Nanobody variants against a Veillonella GIY-YIG domain-containing protein

A tryptophan, the only one in the site, sits on a strand of the target, a GIY-YIG domain-containing protein from Veillonella. The surface around it combines strand residues with helices bearing both nonpolar and charged side chains.

Target sequence: MSQFYTYMVECADGSLYTGWTVDLKQRVAAHNGEIPGGSKYTRTRRPVSLVWFTAFDRKQDAQSMEYQVKRMPREQKRALVAAFAKANPTLIDDILQGV

Starting nanobody (VHH) sequence: QLQLVESGGGLVQAGGSLRLSCTASGSSYYMGWFRQGPGKEREFVASILDDGDSTYYVDSVKGRFTISRDNAKNTLYLQMNSLKSEDTAVYYCAAIFLVRGIVTEHWGKGTRVTVSS

Co-folded model of the target and the binder:
Amino acid sequence: MSQFYTYMVECADGSLYTGWTVDLKQRVAAHNGEIPGGSKYTRTRRPVSLVWFTAFDRKQDAQSMEYQVKRMPREQKRALVAAFAKANPTLIDDILQGV
Amino acid sequence: QLQLVESGGGLVQAGGSLRLSCTASGSSYYMGWFRQGPGKEREFVASILDDGDSTYYVDSVKGRFTISRDNAKNTLYLQMNSLKSEDTAVYYCAAIFLVRGIVTEHWGKGTRVTVSS
Repeated sequence: MSQFYTYMVECADGSLYTGWTVDLKQRVAAHNGEIPGGSKYTRTRRPVSLVWFTAFDRKQDAQSMEYQVKRMPREQKRALVAAFAKANPTLIDDILQGV
Repeated sequence: QLQLVESGGGLVQAGGSLRLSCTASGSSYYMGWFRQGPGKEREFVASILDDGDSTYYVDSVKGRFTISRDNAKNTLYLQMNSLKSEDTAVYYCAAIFLVRGIVTEHWGKGTRVTVSS
């Protein structure tokens, strides 16, 4: 069953980039230039780190969440990242290590 | 399985008020309301974090709708005042759950709100 993720990475300059993907590990690697396919925004702001994500069964839901998160003020995005980290202290490491 | 159950929808005259509720079977750091009007895509309405204070609203409802939550009861509320015909939609409760089941159901079945002029 396919999973569709909405995510945020924190860039080296402290800014947040919001995207969607079917593969978080590959997408973060691409943003960091480890494989092809990053973005213009993150290319000049490497390294980036995954700081938030959620998953959906449907692509449309992940894209809709991406749109809404992109439009959040920076303070609201930071609150979301902080709440995620508090609730899920090991989840980022788990997803990136493939376990 | 984690479950979300919405209630409180109904038929109301324009300018009226409704209060929606959503009970979750587990805790979530992020809860919110989305809606889908006739012939439209599902759109964001409002969200609230588990601190009960970090709220965010789409511009079209700001000042008219109030989101709140009761963490002891795992219950989310949406107070809708000054309702307009464009608020007619099925309203969905959404949550991001703390357990590994965050990949599964993020949505309730919805509750219908109809605003007549």

Every structure and outcome here is a computed prediction, and none is measured. Numbering runs sequentially along each chain and follows no antibody scheme. Residues belong to the binder unless labelled as the target's. Each trial is compared with the template, the best design up to that point.

Trial 1. Y29M replaces a tyrosine that hydrogen-bonds to target W52 and rests against target A83, F84 and A87. The variant, modelled in complex with the target, is seemingly a much weaker binder. It has no reliable pose from which to read contacts. Methionine lacks both the ring and the hydroxyl, and either loss could matter.

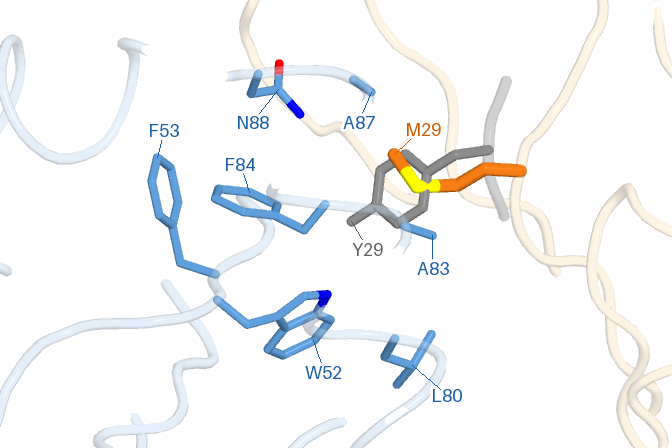
Y29M near target W52, A83, F84 and A87, with the old side chain gray, the new one orange and target residues blue. Each close-up shows one of several predicted models, with close polar atoms joined by dashes; the text follows the consensus of the predictions, so the two can differ.

Trial 2. Y30N/I102L changes a tyrosine lying against target M65 and L80, and an isoleucine that grazes target A55 and L91. Due to this pair, the predicted interaction is severely undermined. The binder cannot be placed with confidence. Lost aromatic packing is a plausible cause, but the two mutations are not separated.

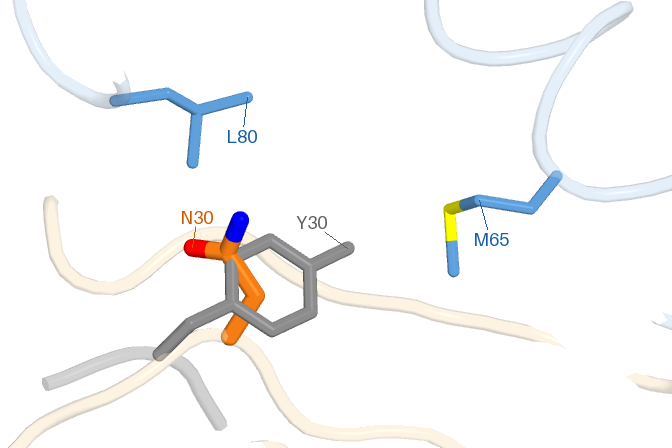
Y30N beside target M65 and L80.

Trial 3. D50W puts a bulky ring in place of an aspartate that only brushes target A83. In its presence, predicted binding appears greatly diminished. No dependable complex emerges. The faint original contact explains little, though there may be no room for tryptophan beside this helix.

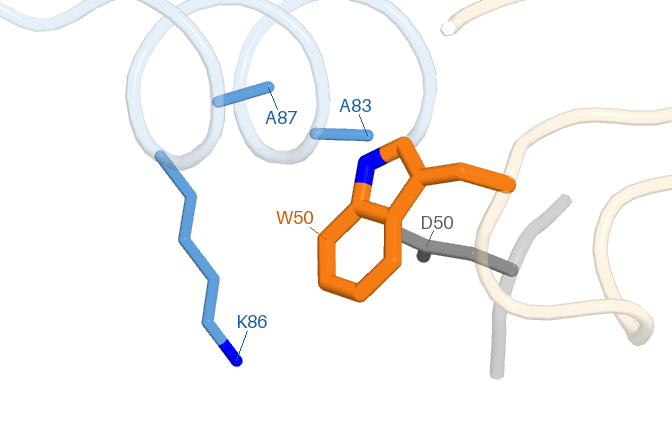
D50W beside target A83, K86 and A87.

Trial 4. Y56V removes a tyrosine that hydrogen-bonds to the backbone of target R71 and covers target M72, P73 and Q76. The modelled variant is seemingly a far weaker binder. Its placement is uncertain, suggesting that this template relies on contacts that a short valine cannot supply.

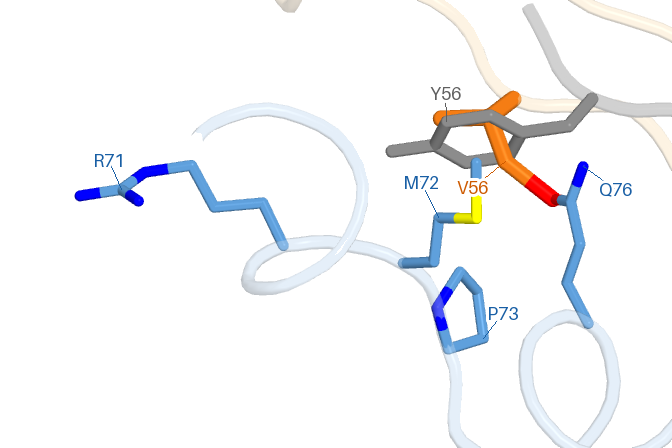
Y56V with target R71, M72, P73 and Q76.

Trial 5. Y56L puts leucine at the same position, where tyrosine meets target R71, M72, P73 and Q76. Due to Y56L, the computed interaction is badly undermined. Again the pose is unresolved. A larger aliphatic group apparently cannot stand in for the ring and hydroxyl in this template either.

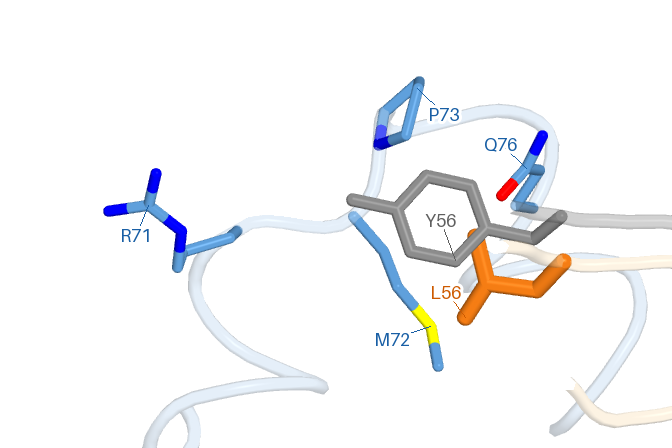
Y56L with target R71, M72, P73 and Q76.

Trial 6. Y29I/L49F alters the tyrosine bonded to target W52 and a leucine seated on target A79 and L80. In the presence of both mutations, modelled binding appears sharply diminished. There is no trustworthy pose. Isoleucine cannot keep the hydrogen bond and phenylalanine may crowd the helix, but neither can be blamed alone.

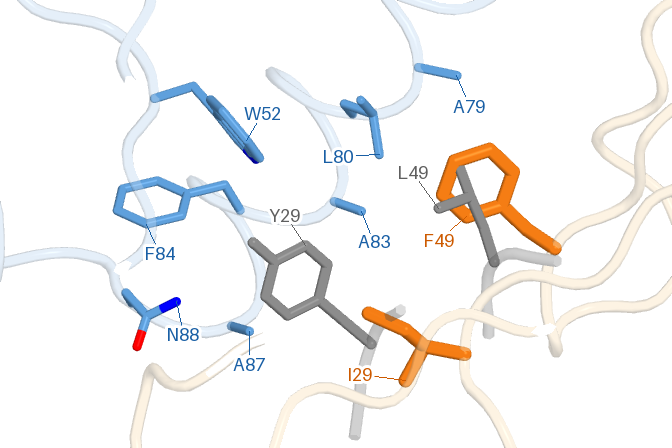
Y29I/L49F among target W52, A79, L80, A83 and F84.

Trial 7. I96N makes a polar residue of an isoleucine that leans on target T54. The I96N variant, modelled with the target, is seemingly a stronger binder, and it becomes the template. N96 hardly reaches target T54, but binder E105 gains a hydrogen bond to that threonine. The benefit may therefore be indirect, with asparagine allowing the glutamate a better position.

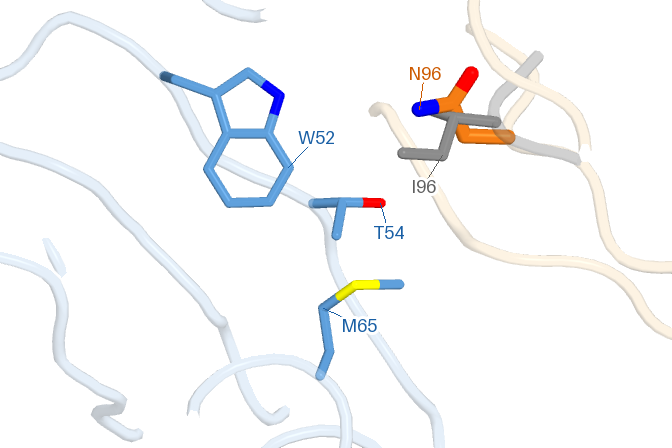
I96N near target W52, T54 and M65.

Trial 8. Y30Q substitutes an amide for the ring that contacts target M65 and L80. Due to Y30Q, the predicted interaction is heavily undermined. The binder finds no convincing placement. As a single mutation, this implicates Y30 directly, probably because its broad ring suits these nonpolar side chains better than an amide does.

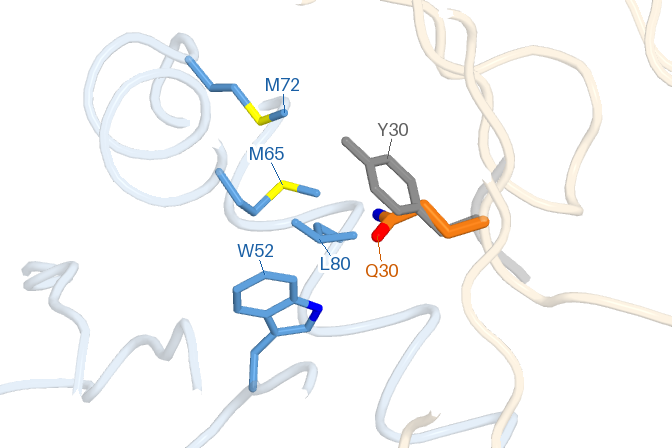
Y30Q, overlaid on the template's pose, with target W52, M65, M72 and L80.

Trial 9. V103P/E105F changes two residues whose backbones hydrogen-bond to the backbone of target A55. V103 also touches target T54, F84 and L91, while E105 bonds to target T54 and lies against it and target F56. In the presence of the pair, predicted binding appears greatly enhanced, and both mutations enter the template. The backbone bonds persist. P103 nestles among target F53, F84 and L91, and F105 meets target F56 and M65. N96 takes over the bond to target T54, while Y30 leaves target L80. A closer nonpolar fit around the strand is the likely gain, though each mutation's share is unknown.

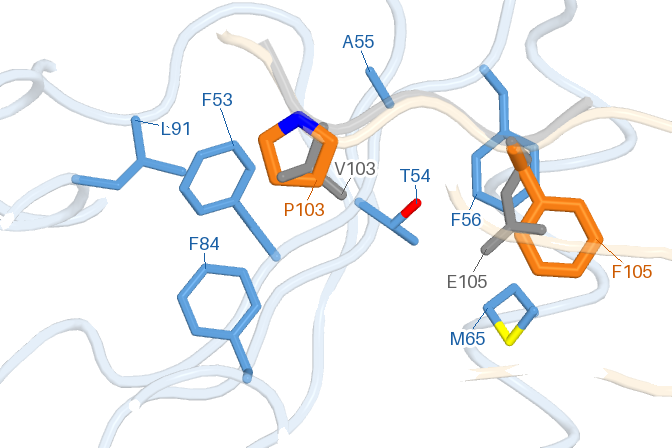
V103P/E105F with target F53, T54, A55, F56, M65, F84 and L91.

Trial 10. T104R/F105Y replaces a threonine resting on target A55 and the phenylalanine against target F56 and M65. Modelled in the complex, the variant is seemingly a much weaker binder. Yet R104 adds a hydrogen bond to target Q3 and a salt bridge to target D57, Y105 keeps the phenylalanine's contacts, and Y30 regains target L80. These contacts do not explain the result. A hydroxyl in nonpolar surroundings could be costly, but neither mutation is isolated.

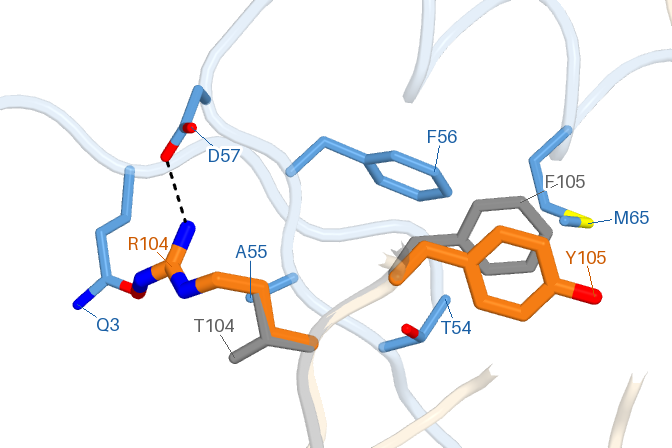
T104R/F105Y with target Q3, A55, F56, D57 and M65.

Trial 11. T104S trims a methyl group from the threonine on target A55. With T104S, the computed interaction is essentially undisturbed, and the template keeps threonine. Serine only skims target T54 and A55, so the methyl's packing probably contributes little.

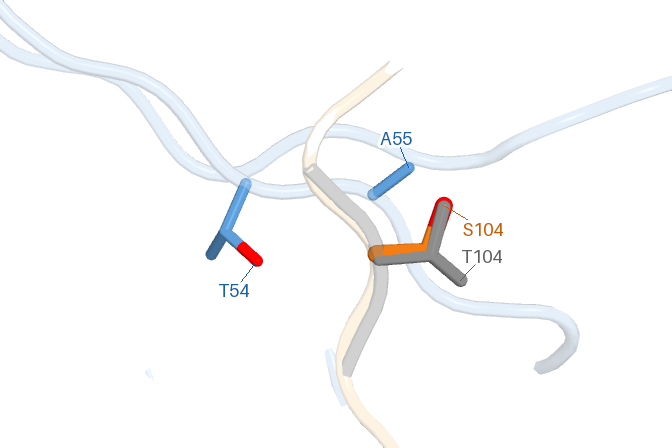
T104S beside target T54 and A55.

Trial 12. L49S shortens the leucine that sits on target A79 and L80. In its presence, predicted binding appears strongly diminished. Serine holds no lasting contact and the binder shifts. Y29 loses target W52 and F84, and R42 loses its salt bridge to target D61. New contacts, including a salt bridge from D50 to target K86, do not compensate. The leucine seems to keep the wider interface in register.

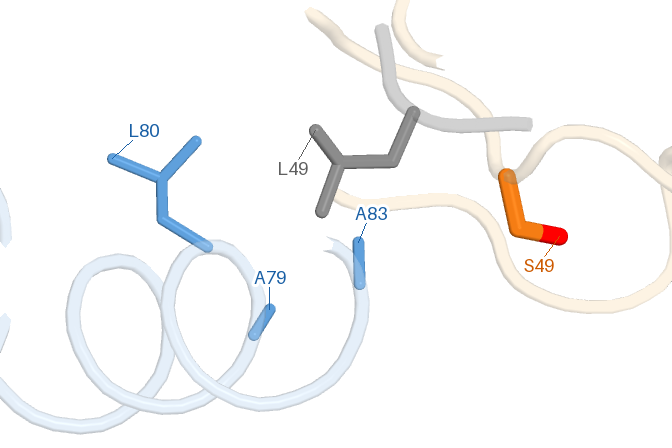
L49S facing target A79, L80 and A83.

Trial 13. F105M exchanges the ring on target F56 and M65 for a flexible nonpolar chain. The F105M variant is seemingly a stronger binder in the modelled complex, and it is carried forward. M105 keeps the backbone bond to target A55 and the contact with target F56, while Y30 now reaches target M65. Methionine may fit this space more easily and leave room for the tyrosine.

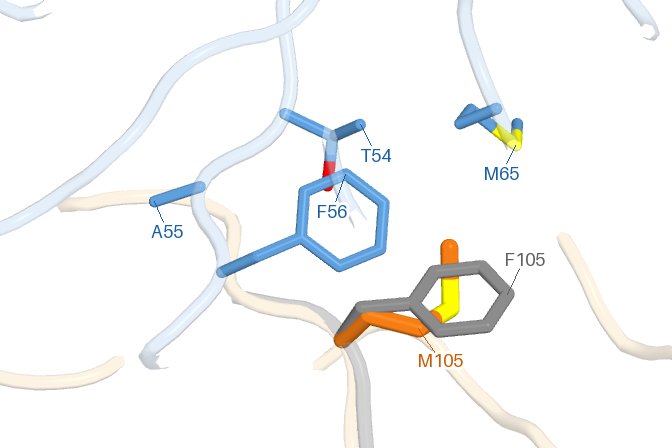
F105M with target T54, A55, F56 and M65.

Trial 14. N96I restores the starting isoleucine in place of an asparagine hydrogen-bonded to target T54. Due to N96I, the predicted interaction is reinforced, and the template takes the mutation. I96 presses against target T54, and E41 gains a salt bridge to target R58. The contrast with trial 7 suggests that context decides: asparagine may suit a glutamate at binder position 105, and isoleucine a methionine.

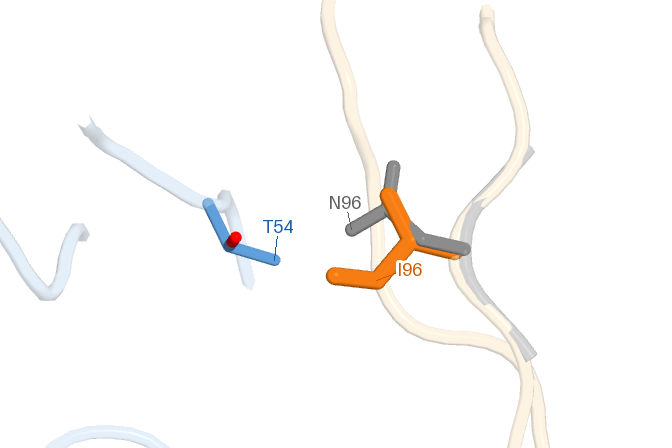
N96I beside target T54.

Trial 15. M105D puts an acid where methionine now contacts target T54, F56 and M65. In the presence of M105D, computed binding appears greatly diminished. D105 retains the backbone bond and touches target F56, but lies near the negative charge of target D61. W107 loses target F56 and D61, and the E41 salt bridge disappears. Repulsion and lost nonpolar packing probably both contribute.

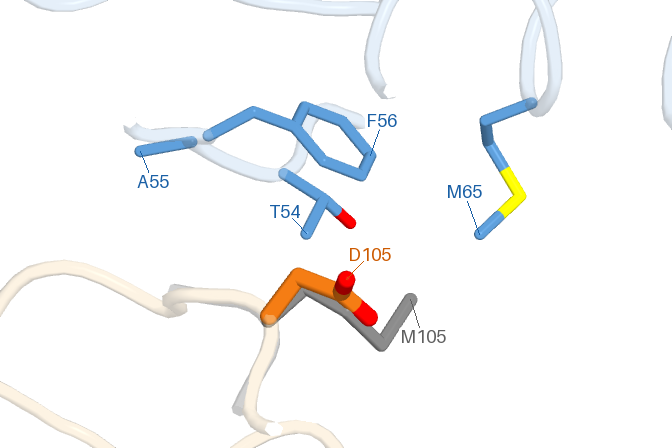
M105D with target T54, A55, F56 and M65.

Trial 16. L49R brings a long, charged side chain to the leucine's place on target A79 and L80. The modelled L49R variant is seemingly a weaker binder. Arginine keeps target L80 and hydrogen-bonds to target Q76, but gives up target A79. Its aliphatic stem may partly mimic leucine, which would fit a milder loss than with serine.

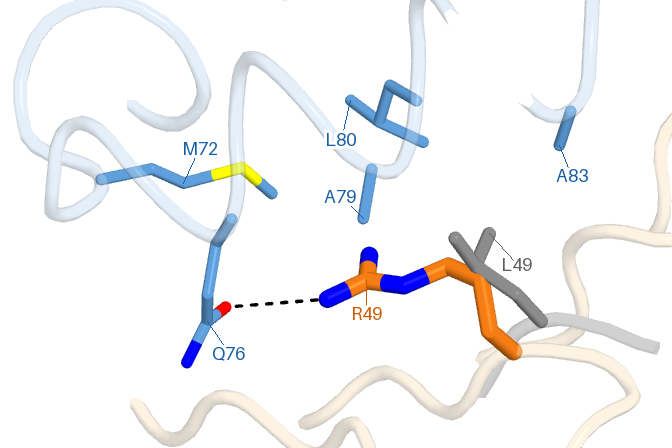
L49R near target Q76, A79 and L80.

Trial 17. Y56V is made on the current template, where tyrosine contacts target Q68, M72, P73 and Q76 and bonds to the backbone of target R71. With Y56V, the predicted interaction is largely undisturbed, and the template retains tyrosine. Valine touches only target M72 and Q76, and T55 loses its backbone hydrogen bond to target Q76. Since the same mutation is so costly in trial 4, P103 and M105 probably make the binder less dependent on this patch.

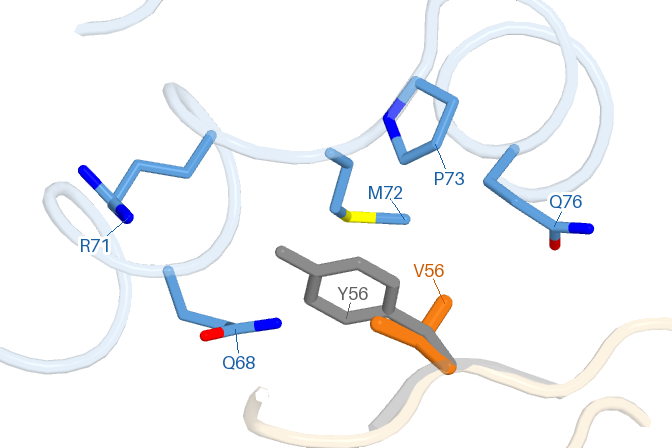
Y56V with target Q68, R71, M72, P73 and Q76.

Trial 18. Y29F removes just the hydroxyl that bonds to target W52. In its presence, modelled binding appears diminished. The ring still lies on target A83, F84 and A87, but the hydrogen bond is gone and Y56 loses touch with target Q68. The hydroxyl therefore seems to add something beyond the ring's packing.

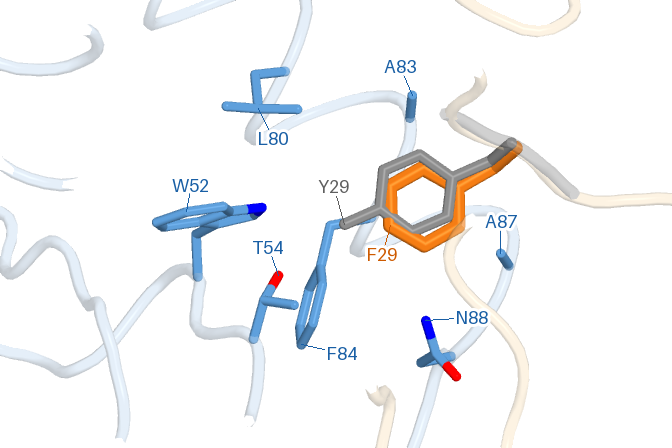
Y29F near target W52, A83, F84 and A87.

Trial 19. P103M replaces the proline set among target F53, F84 and L91. The variant, modelled with the target, is seemingly a weaker binder. M103 keeps the backbone bond to target A55 and touches target F84, N88 and L91, but misses target F53. L98 gains contact with target L91, while the E41 salt bridge is lost. Proline's compact ring may fit better and hold the loop steadier.

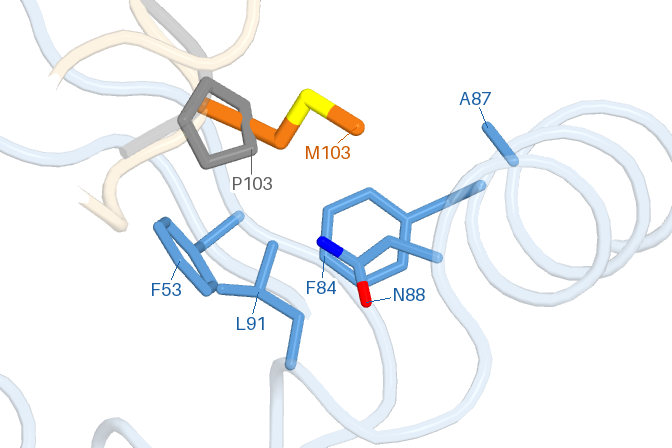
P103M among target F53, F84, N88 and L91.

The best design overall is the template from trial 14. It differs from the start by V103P/E105M and is predicted to bind far better, with a confidently modelled interface.

Final sequence: QLQLVESGGGLVQAGGSLRLSCTASGSSYYMGWFRQGPGKEREFVASILDDGDSTYYVDSVKGRFTISRDNAKNTLYLQMNSLKSEDTAVYYCAAIFLVRGIPTMHWGKGTRVTVSS

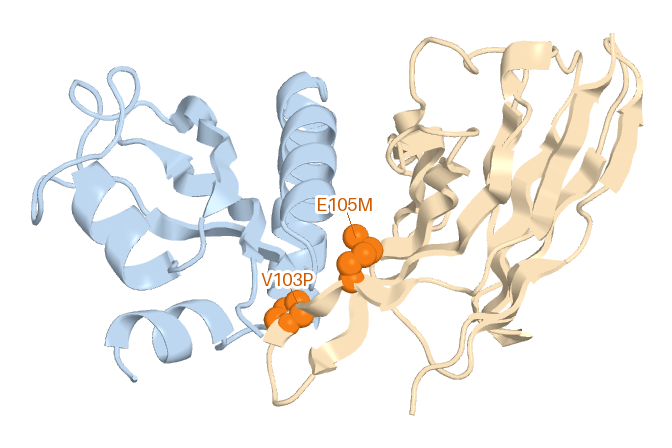
The whole final complex, with the target pale blue, the binder pale orange and the V103P/E105M side chains as orange spheres.

The predictions favor a binder that pairs its backbone with target A55 and places nonpolar side chains on either side. Proline suits position 103, against target F53, F84 and L91, and methionine suits 105, against target T54, F56 and M65. Alongside that methionine, isoleucine is preferred at 96, while 104 accepts threonine or serine.

On the target's helices, the predictions favor tyrosine at 29, with its hydroxyl reaching target W52, tyrosine at 30 against target M65, and leucine at 49 on target A79 and L80. Y56 matters greatly in the starting design but can give way to valine once P103 and M105 are present. Salt bridges from E41 to target R58 and from R42 to target D61 accompany the best design, though neither is tested directly.

The predictions disfavor aspartate at 105, polar replacements at 30 or 49, loss of the tyrosine at 29, tryptophan at 50, methionine at 103 and the T104R/F105Y pair. Extra hydrogen bonds or salt bridges do not by themselves improve predicted binding, and a mutation's effect can change with the template that carries it.